# Mutating a minibinder against vibriobactin-specific isochorismatase

The target is a bacterial vibriobactin-specific isochorismatase, or possibly one domain of it. Its binding site, built mostly from loops and helices, sets aromatic and aliphatic side chains among positively charged ones.

Target sequence: MRIEKENALLLVVDMQEKLFPHINRHQELIKKTLILLAGLKALAVPMMAARQYPRGLGDTIEELRPYFTTGYWDKLTFSCCGSEPLLAQLQGSGRKAVIIAGIEAHICVLQTVIDLKEHGLVPVVVTDAVGSRTDRDYEIALRRMEQAGAVLTTVESILFELCRQAGSEAFKTISKLVK

Starting minibinder, 73 residues: GNIDPEQFFAELPGQKILGLLGAVLRIQAENLSDEEVVEVWREILEDDEDVANATDEEVLALYRQMVADMRQQ

Structure prediction before any mutation:
């Protein structure tokens, strides 16, 4: 299935102050995530962010806050679909492709992917914008998500897939971001 | 010893908090006894010096504080 910008939305999972610093290669993860956010904004793709237990795990990390000024969807469940308001927003959006970034790949991201599939949505996992504390958990999570039917992609790949052609205003913006 | 729950959770690493959150949800779903709660919490917090020196009553107080805090979400 080809992903189109009019049928996609972004869900950023649990990129929070007490979780993010412990993620393997977190400095590269944040660089990739910021490129993704800037690119999807240029493509007018709607964006949501979830927070797991923010009273205990802290707020979304400062670098991402400019992209989420209208608020967050808070949850106590590992799967984002366990939040009734969040699931209702996903199902009511009219968009079937859910582009996913965030942490941890083997816990909240994986469980969200499985549940999205069960609700008839198409999870699109941006592999260089998800992370775990260990390589093994990360690598096994990606295999499990693929087996569950998720589309696996990268930041550069999904941005150009949604952009479709060279020469557009969006292409110029995205080309500059990914250099 | 004497543990201040607010300070304890503020200093706890996020991955431990995430593990405890999962445990709280399971404890409530399975209606575990106080003895079982202490057992689960000590296992997750096995490398924490304050918990190693804590009484079972102090560990239960930490659990109950977290449950109360979660209800304010």
């Amino acid at each position: 299935m080809r992903i189109e910008k009019e049928n996609a939305l972004l869900l950023v999972v649990d990129m929070q102050e007490k979780l993010f610093p412990h993620i393997n290669r977190h400095q590269e993860l944040i660089k990739k995530t910021l490129i993704l956010l800037a690119g999807l904004k240029a493509l007018a793709v709607p964006m949501m962010a979830a927070r797991q237990y923010p009273r205990g795990l802290g707020d979304t990390i400062e670098e991402l806050r400019p992209y989420f000024t209208t608020g967050y969807w808070d949850k106590l469940t590992f799967s984002c679909c366990g939040s009734e308001p969040l699931l209702a927003q996903l199902q009511g959006s009219g968009r079937k492709a859910v582009i996913i970034a965030g942490i941890e790949a083997h816990i909240c991201v994986l469980q969200t992917v499985i549940d999205l599939k069960e609700h008839g949505l198409v999870p699109v996992v941006v592999t260089d914008a998800v992370g775990s504390r260990t390589d093994r958990d990360y690598e096994i999570a990606l295999r499990r998500m693929e087996q569950a039917g998720a589309v696996l992609t990268t930041v550069e790949s999904i941005l150009f897939e949604l952009c479709r052609q060279a020469g557009s205003e969006a292409f110029k913006t995205i080309s500059k971001l990914v250099k | 010893g004497n543990i201040d729950p607010e300070q304890f959770f503020a200093e706890l690493p996020g991955q431990k908090i995430l593990g405890l959150l999962g445990a709280v949800l399971r404890i409530q779903a399975e209606n575990l006894s106080d003895e079982e709660v202490v057992e689960v919490w000590r296992e997750i917090l096995e490398d924490d010096e304050d918990v190693a020196n804590a009484t079972d009553e102090e560990v239960l107080a930490l659990y109950r504080q977290m449950v109360a805090d979660m209800r304010q979400q």

Every structure and outcome described here comes from computation, and none has been confirmed by experiment.

At the start, the backbone of binder residues Phe9, Ala10 and Leu12 hydrogen-bonds to target Lys18. From binder helix 2, Gln15 lies against target His22 and Arg133, while Ile17, Leu18 and Leu21 cover a target patch that includes Gln52, Tyr53, Leu57, Leu76 and Phe78. Helix 5 and the binder's tail bring Met66, Asp69, Met70, Gln72 and Gln73 to the region around target Tyr53 and Arg55. Each design is made from the current lead, the best sequence so far, and compared with it.

## Design 1: P13E

P13E is computed to be unfavorable, so the starting sequence remains the current lead. Neither proline nor glutamate makes a lasting target contact from this loop before helix 2. Elsewhere, binder Gln15 gains a hydrogen bond to target Arg133, but binder Ile17, Leu21 and Met70 lose contact with target Lys18, Leu76 and Tyr53, respectively. The rigid proline may help position the neighboring helix.

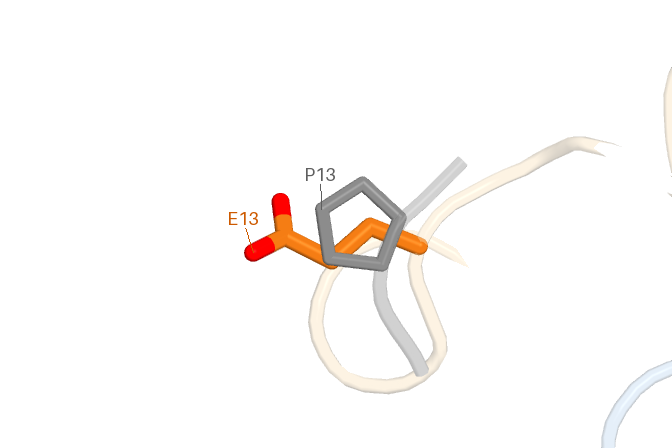
P13E, with no target residue near enough to draw; close-ups show the old side chain in gray, the new one in orange and target residues in blue. Throughout, dashed lines are the polar contacts of just the one model drawn; some don't hold up in repeat predictions, and the text doesn't count them.

## Design 2: G14D, Q15Y and L18Y

Together, G14D, Q15Y and L18Y give a large predicted loss and are dropped. In the current lead, Gly14 grazes target Lys18, Leu19, His22 and Leu57, Gln15 meets target His22 and Arg133, and Leu18 rests on target Gln52 and Phe78. The mutant cannot be placed reliably, so its contacts are unknown. All three mutations add bulk to helix 2, which makes crowding plausible.

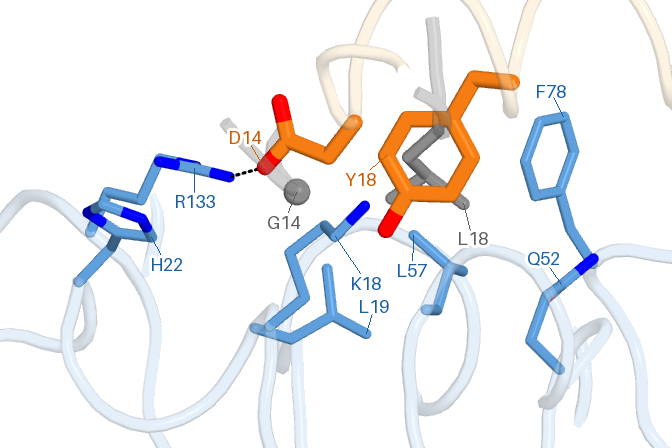
L18Y and G14D, with target Lys18, Leu19, His22, Gln52, Leu57, Phe78 and Arg133.

## Design 3: Q15I and D69E

The design carrying Q15I and D69E is a poorer predicted binder and is set aside. Binder Ile15 still touches target Arg133 but leaves His22. Binder Glu69 keeps the aspartate's hydrogen bond to target Tyr53, yet loses both the packing and the salt bridge with Arg55. The charge is unchanged, so the extra methylene may misplace the carboxylate, though either mutation could be responsible for the outcome.

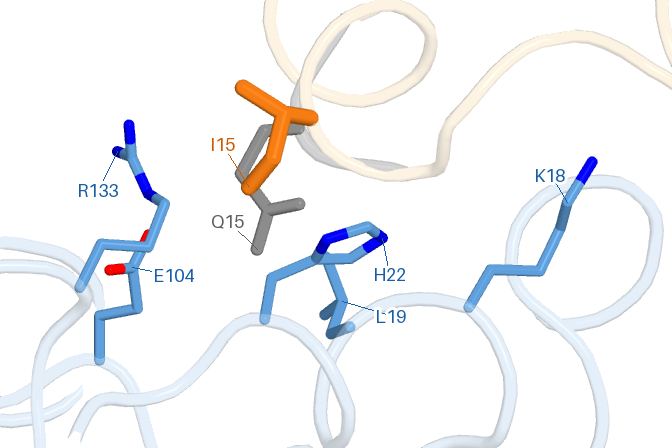
Q15I, surrounded by target Lys18, Leu19, His22, Glu104 and Arg133.

## Design 4: L18M

L18M is predicted to boost binding, and this design becomes the current lead. On helix 2, Met18 retains the leucine's contacts with target Gln52 and Phe78 and also reaches Leu57. Methionine is similarly hydrophobic but longer, unbranched and more flexible, which probably lets it follow this largely nonpolar surface more closely.

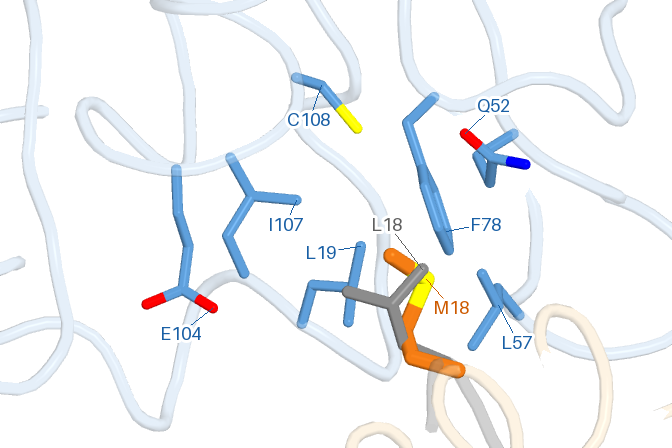
L18M among target Leu19, Gln52, Leu57, Phe78, Ile107 and Cys108.

## Design 5: F9Y and E11I

The calculation disfavors F9Y with E11I, both in helix 1, and neither is kept. Binder Tyr9 preserves the backbone bond to target Lys18, hydrogen-bonds to Tyr53 and lies against Tyr53, Arg55 and Gly56. Binder residue 11 only brushes Lys18 in either form. Binder Glu6 gains a salt bridge to target Arg55, but the hydrogen bonds from binder Ala10 to Lys18 and from binder Gln72 to Arg55 disappear. The new interactions may not repay those they displace.

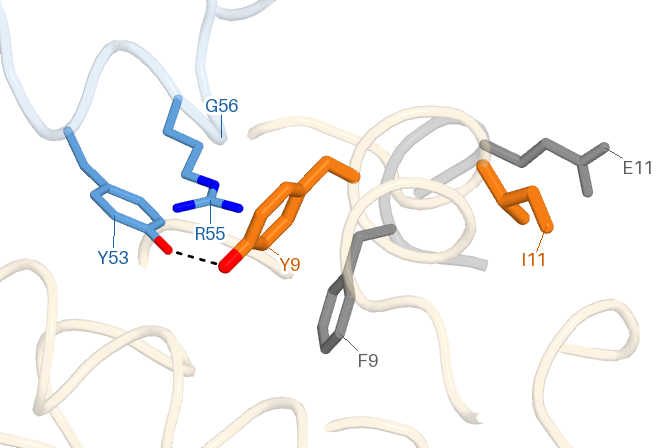
F9Y and E11I, shown with target Tyr53, Arg55 and Gly56.

## Design 6: D50E, Q65Y and Q72K

D50E, Q65Y and Q72K yield a predicted gain and join L18M in the current lead. Binder positions 50, in helix 4, and 65, in helix 5, have no persistent target contact before or after. Binder Lys72 stays against target Arg55 but exchanges the glutamine's hydrogen bond for a close approach of positive charges, ordinarily a cost. Binder Asp69 does gain packing against target Tyr53, but the contacts do not really explain the result, and no single mutation can take the credit.

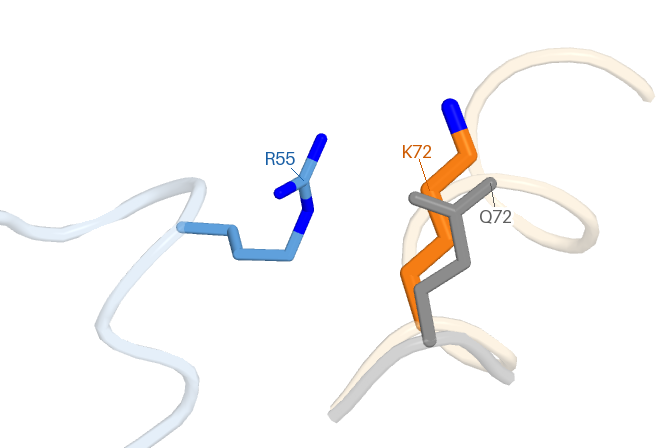
Q72K beside target Arg55.

## Design 7: E11L, M70F and K72E

Combining E11L, M70F and K72E is predicted to diminish binding sharply, so the current lead stands. Binder residue 11 still just skims target Lys18. Binder Phe70 keeps the methionine's contact with target Leu76 but loses Tyr53, and binder Glu72 disengages from target Arg55 despite its complementary charge. Helix 2 changes too: its Met18 leaves target Gln52 and Leu57, while its Leu25 picks up target Thr77 and Phe78. This suggests that the binder sits differently on the site.

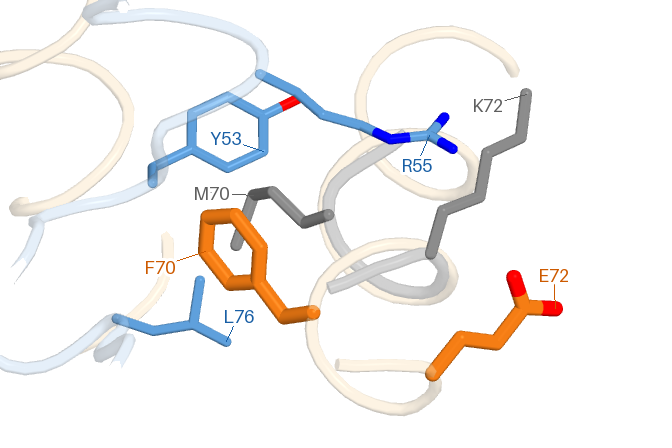
M70F and K72E, with target Tyr53, Arg55 and Leu76.

## Design 8: E11H and G22L

E11H plus G22L is computed to be unfavorable and is not carried forward. Binder His11 is as marginal to target Lys18 as the glutamate it replaces. On helix 2, Leu22 turns the glycine's glancing approach to target Phe78 into real packing, while binder Asp69 loses its packing against target Tyr53. Leucine normally suits an aromatic neighbor, and the cause of the loss remains unclear.

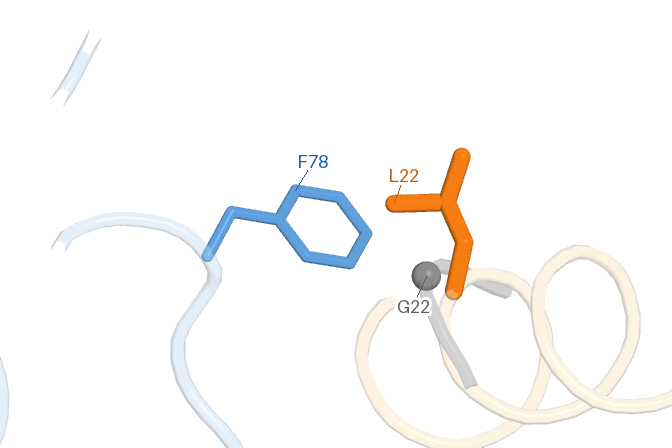
G22L next to target Phe78.

## Design 9: M70F

On its own, M70F makes a poorer predicted binder, and Met70 stays. Both side chains reach target Tyr53 and Leu76 from helix 5, but with phenylalanine, binder Gln73 loses contact with target Pro54. A rigid ring may fit here less easily than a flexible chain. The loss is smaller than in design 7, suggesting that E11L, K72E or both add to the cost there.

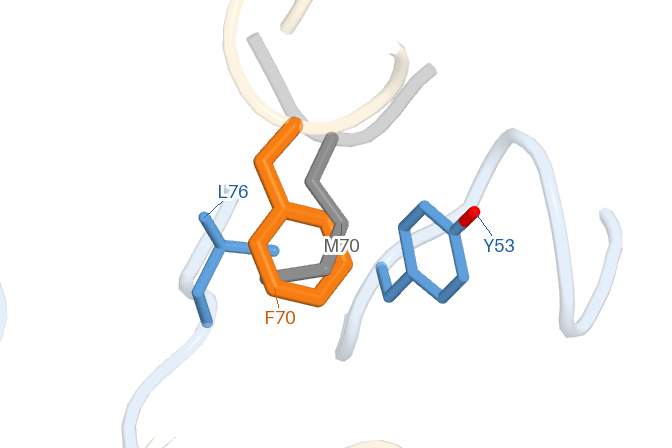
M70F with target Tyr53 and Leu76.

## Design 10: Q15E and D69M

Q15E with D69M is strongly disfavored by the calculation, and both are discarded. Binder Glu15 forms a salt bridge with target Arg133, where glutamine simply rests against it. Binder Met69 still touches target Arg55 but gives up the aspartate's salt bridge, along with its hydrogen bond and packing to target Tyr53. Removing that carboxylate probably costs more than the new ion pair returns.

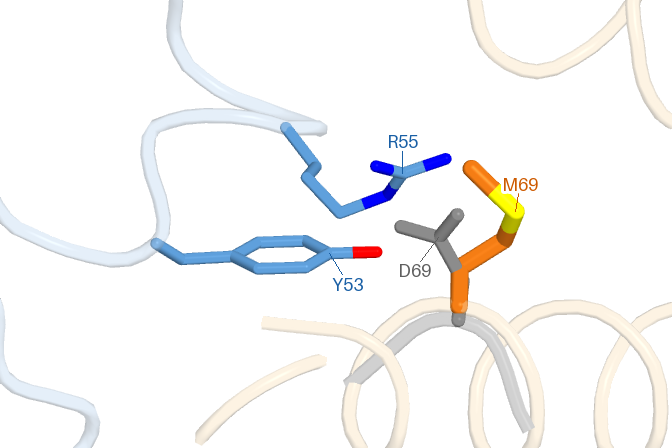
D69M alongside target Tyr53 and Arg55.

## Design 11: A10N, M66Y and D69A

A large predicted loss follows from A10N, M66Y and D69A, leaving the current lead unchanged. Binder Asn10 maintains the backbone bond to target Lys18, and binder Tyr66 lies against target Tyr53 as methionine does. Binder Ala69 touches target Arg55 and makes a backbone hydrogen bond to it, but the salt bridge and the interactions with Tyr53 are gone. Suspicion again falls on losing Asp69, although that mutation is not isolated.

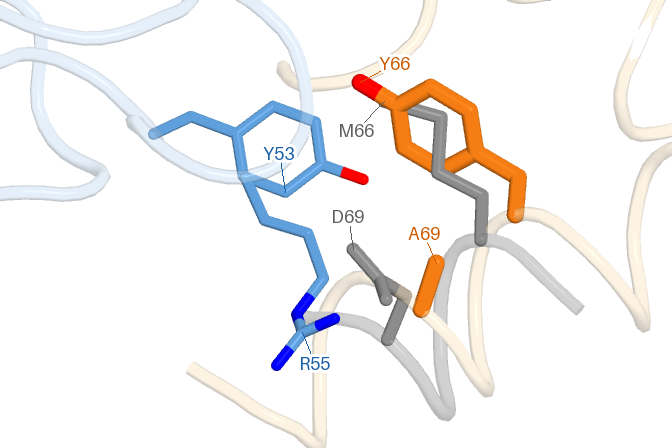
D69A and M66Y, with target Tyr53 and Arg55.

## Design 12: M18Y and K72R

M18Y and K72R produce a much poorer predicted binder, and neither is retained. Binder Tyr18 keeps the methionine's contacts with target Gln52, Leu57 and Phe78 and extends to Ile107 and Cys108, while binder Leu21 comes away from target Leu76. Binder Arg72, like lysine, holds a positive charge against target Arg55. A bulky ring with a polar hydroxyl may be hard to bury at position 18, which would also fit design 2, but the arginine could contribute.

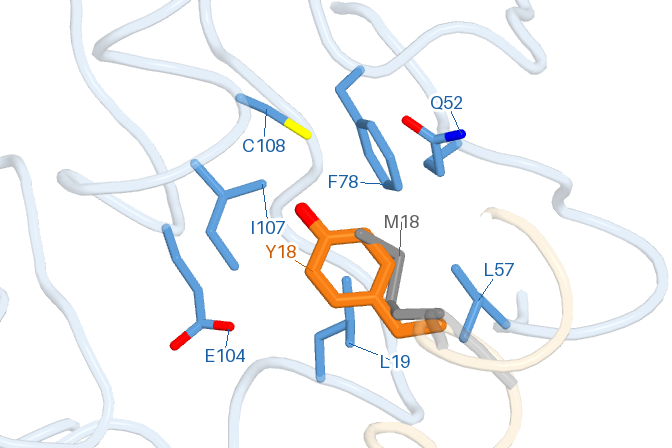
M18Y among target Leu19, Gln52, Leu57, Phe78, Ile107 and Cys108.

## Design 13: F9L, A10V and L12V

F9L, A10V and L12V together are predicted to diminish binding and are not adopted. All three binder positions keep their backbone hydrogen bonds to target Lys18, and binder Met18 gains contact with target Leu19. The contacts offer no explanation for the loss; altered packing within the binder, around the end of helix 1, is one possibility.

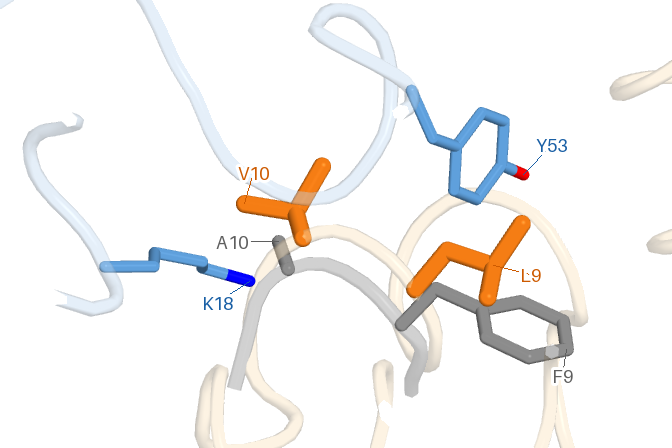
F9L and A10V, with target Lys18 and Tyr53.

## Design 14: A10V

A10V alone is computed to be about neutral, so the current lead keeps Ala10. The hydrogen bond to target Lys18 survives, as is reasonable for a main-chain interaction, although binder Asp69 loses its packing against target Tyr53. The loss in design 13 therefore probably involves F9L, L12V or the combination.

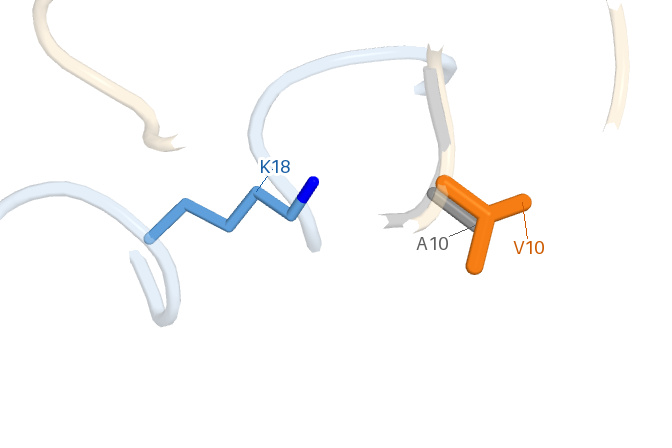
A10V beside target Lys18.

## Design 15: Q15P and L25N

The calculation favors Q15P with L25N, and both enter the current lead. Binder Pro15 rests against target His22 and Arg133, whereas the glutamine in the preceding lead reaches only Arg133. Proline is often tolerated near the start of a helix and may steady helix 2 while offering a compact nonpolar surface. Binder Asn25, like leucine, only grazes target Leu76. The gain cannot be assigned to either mutation, and it comes even though binder Leu21 and Met70 lose target Leu76 and binder Met66 loses target Tyr53.

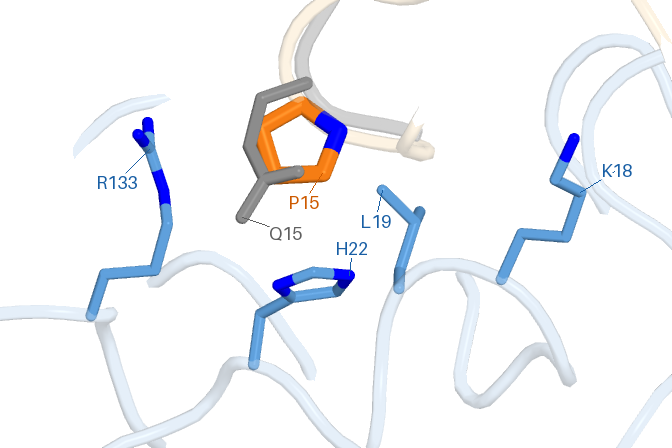
Q15P with target Lys18, Leu19, His22 and Arg133.

## The resulting binder

Design 15 is the best overall, carrying Q15P, L18M, L25N, D50E, Q65Y and Q72K. It is a far better predicted binder than the starting sequence, and its interface is modelled with confidence.

Final sequence: GNIDPEQFFAELPGPKIMGLLGAVNRIQAENLSDEEVVEVWREILEDDEEVANATDEEVLALYRYMVADMRKQ

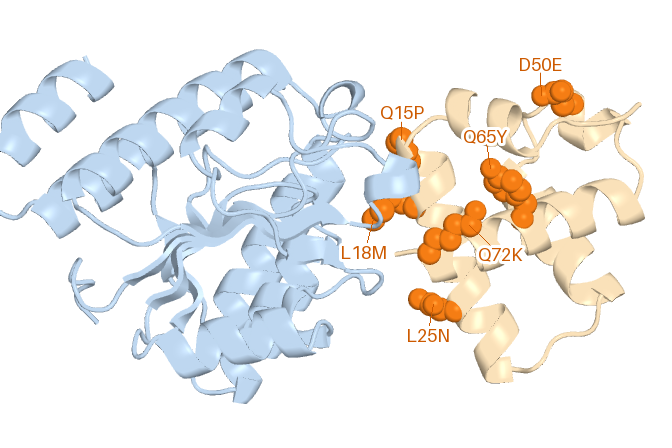
The whole final complex, with the target in pale blue, the binder in pale orange and side chains that differ from the start as orange spheres.

## What this target wants from a binder

The predictions favor an aliphatic face on helix 2, with binder Ile17, Met18 and Leu21 covering the target around Gln52, Tyr53, Leu57 and Phe78. Flexible methionine at position 18 is the only gain traced to a single mutation. Nearby, the favored designs present the backbone of binder residues 9, 10 and 12 to target Lys18 and keep Phe9, Leu12 and Pro13, while position 10 accepts alanine or valine. Binder Pro15, against target His22 and Arg133, is favored in company with Asn25.

On helix 5, the predictions favor a short acidic side chain, Asp69, linking target Tyr53 and Arg55. Every design that replaces it fares worse, even with glutamate, though each also carries other mutations. Binder Met70 supplies flexible packing against Tyr53, and binder Gln73 adds packing and a hydrogen bond to the backbone of Arg55. The separate value of binder Lys72 is unknown.

The calculations argue against glutamate at binder position 13 and phenylalanine at 70 and, less directly, against tyrosine at 18 or the removal of Asp69. They also discourage adding contacts for their own sake, since several designs gain packing or a salt bridge and are still poorer predicted binders.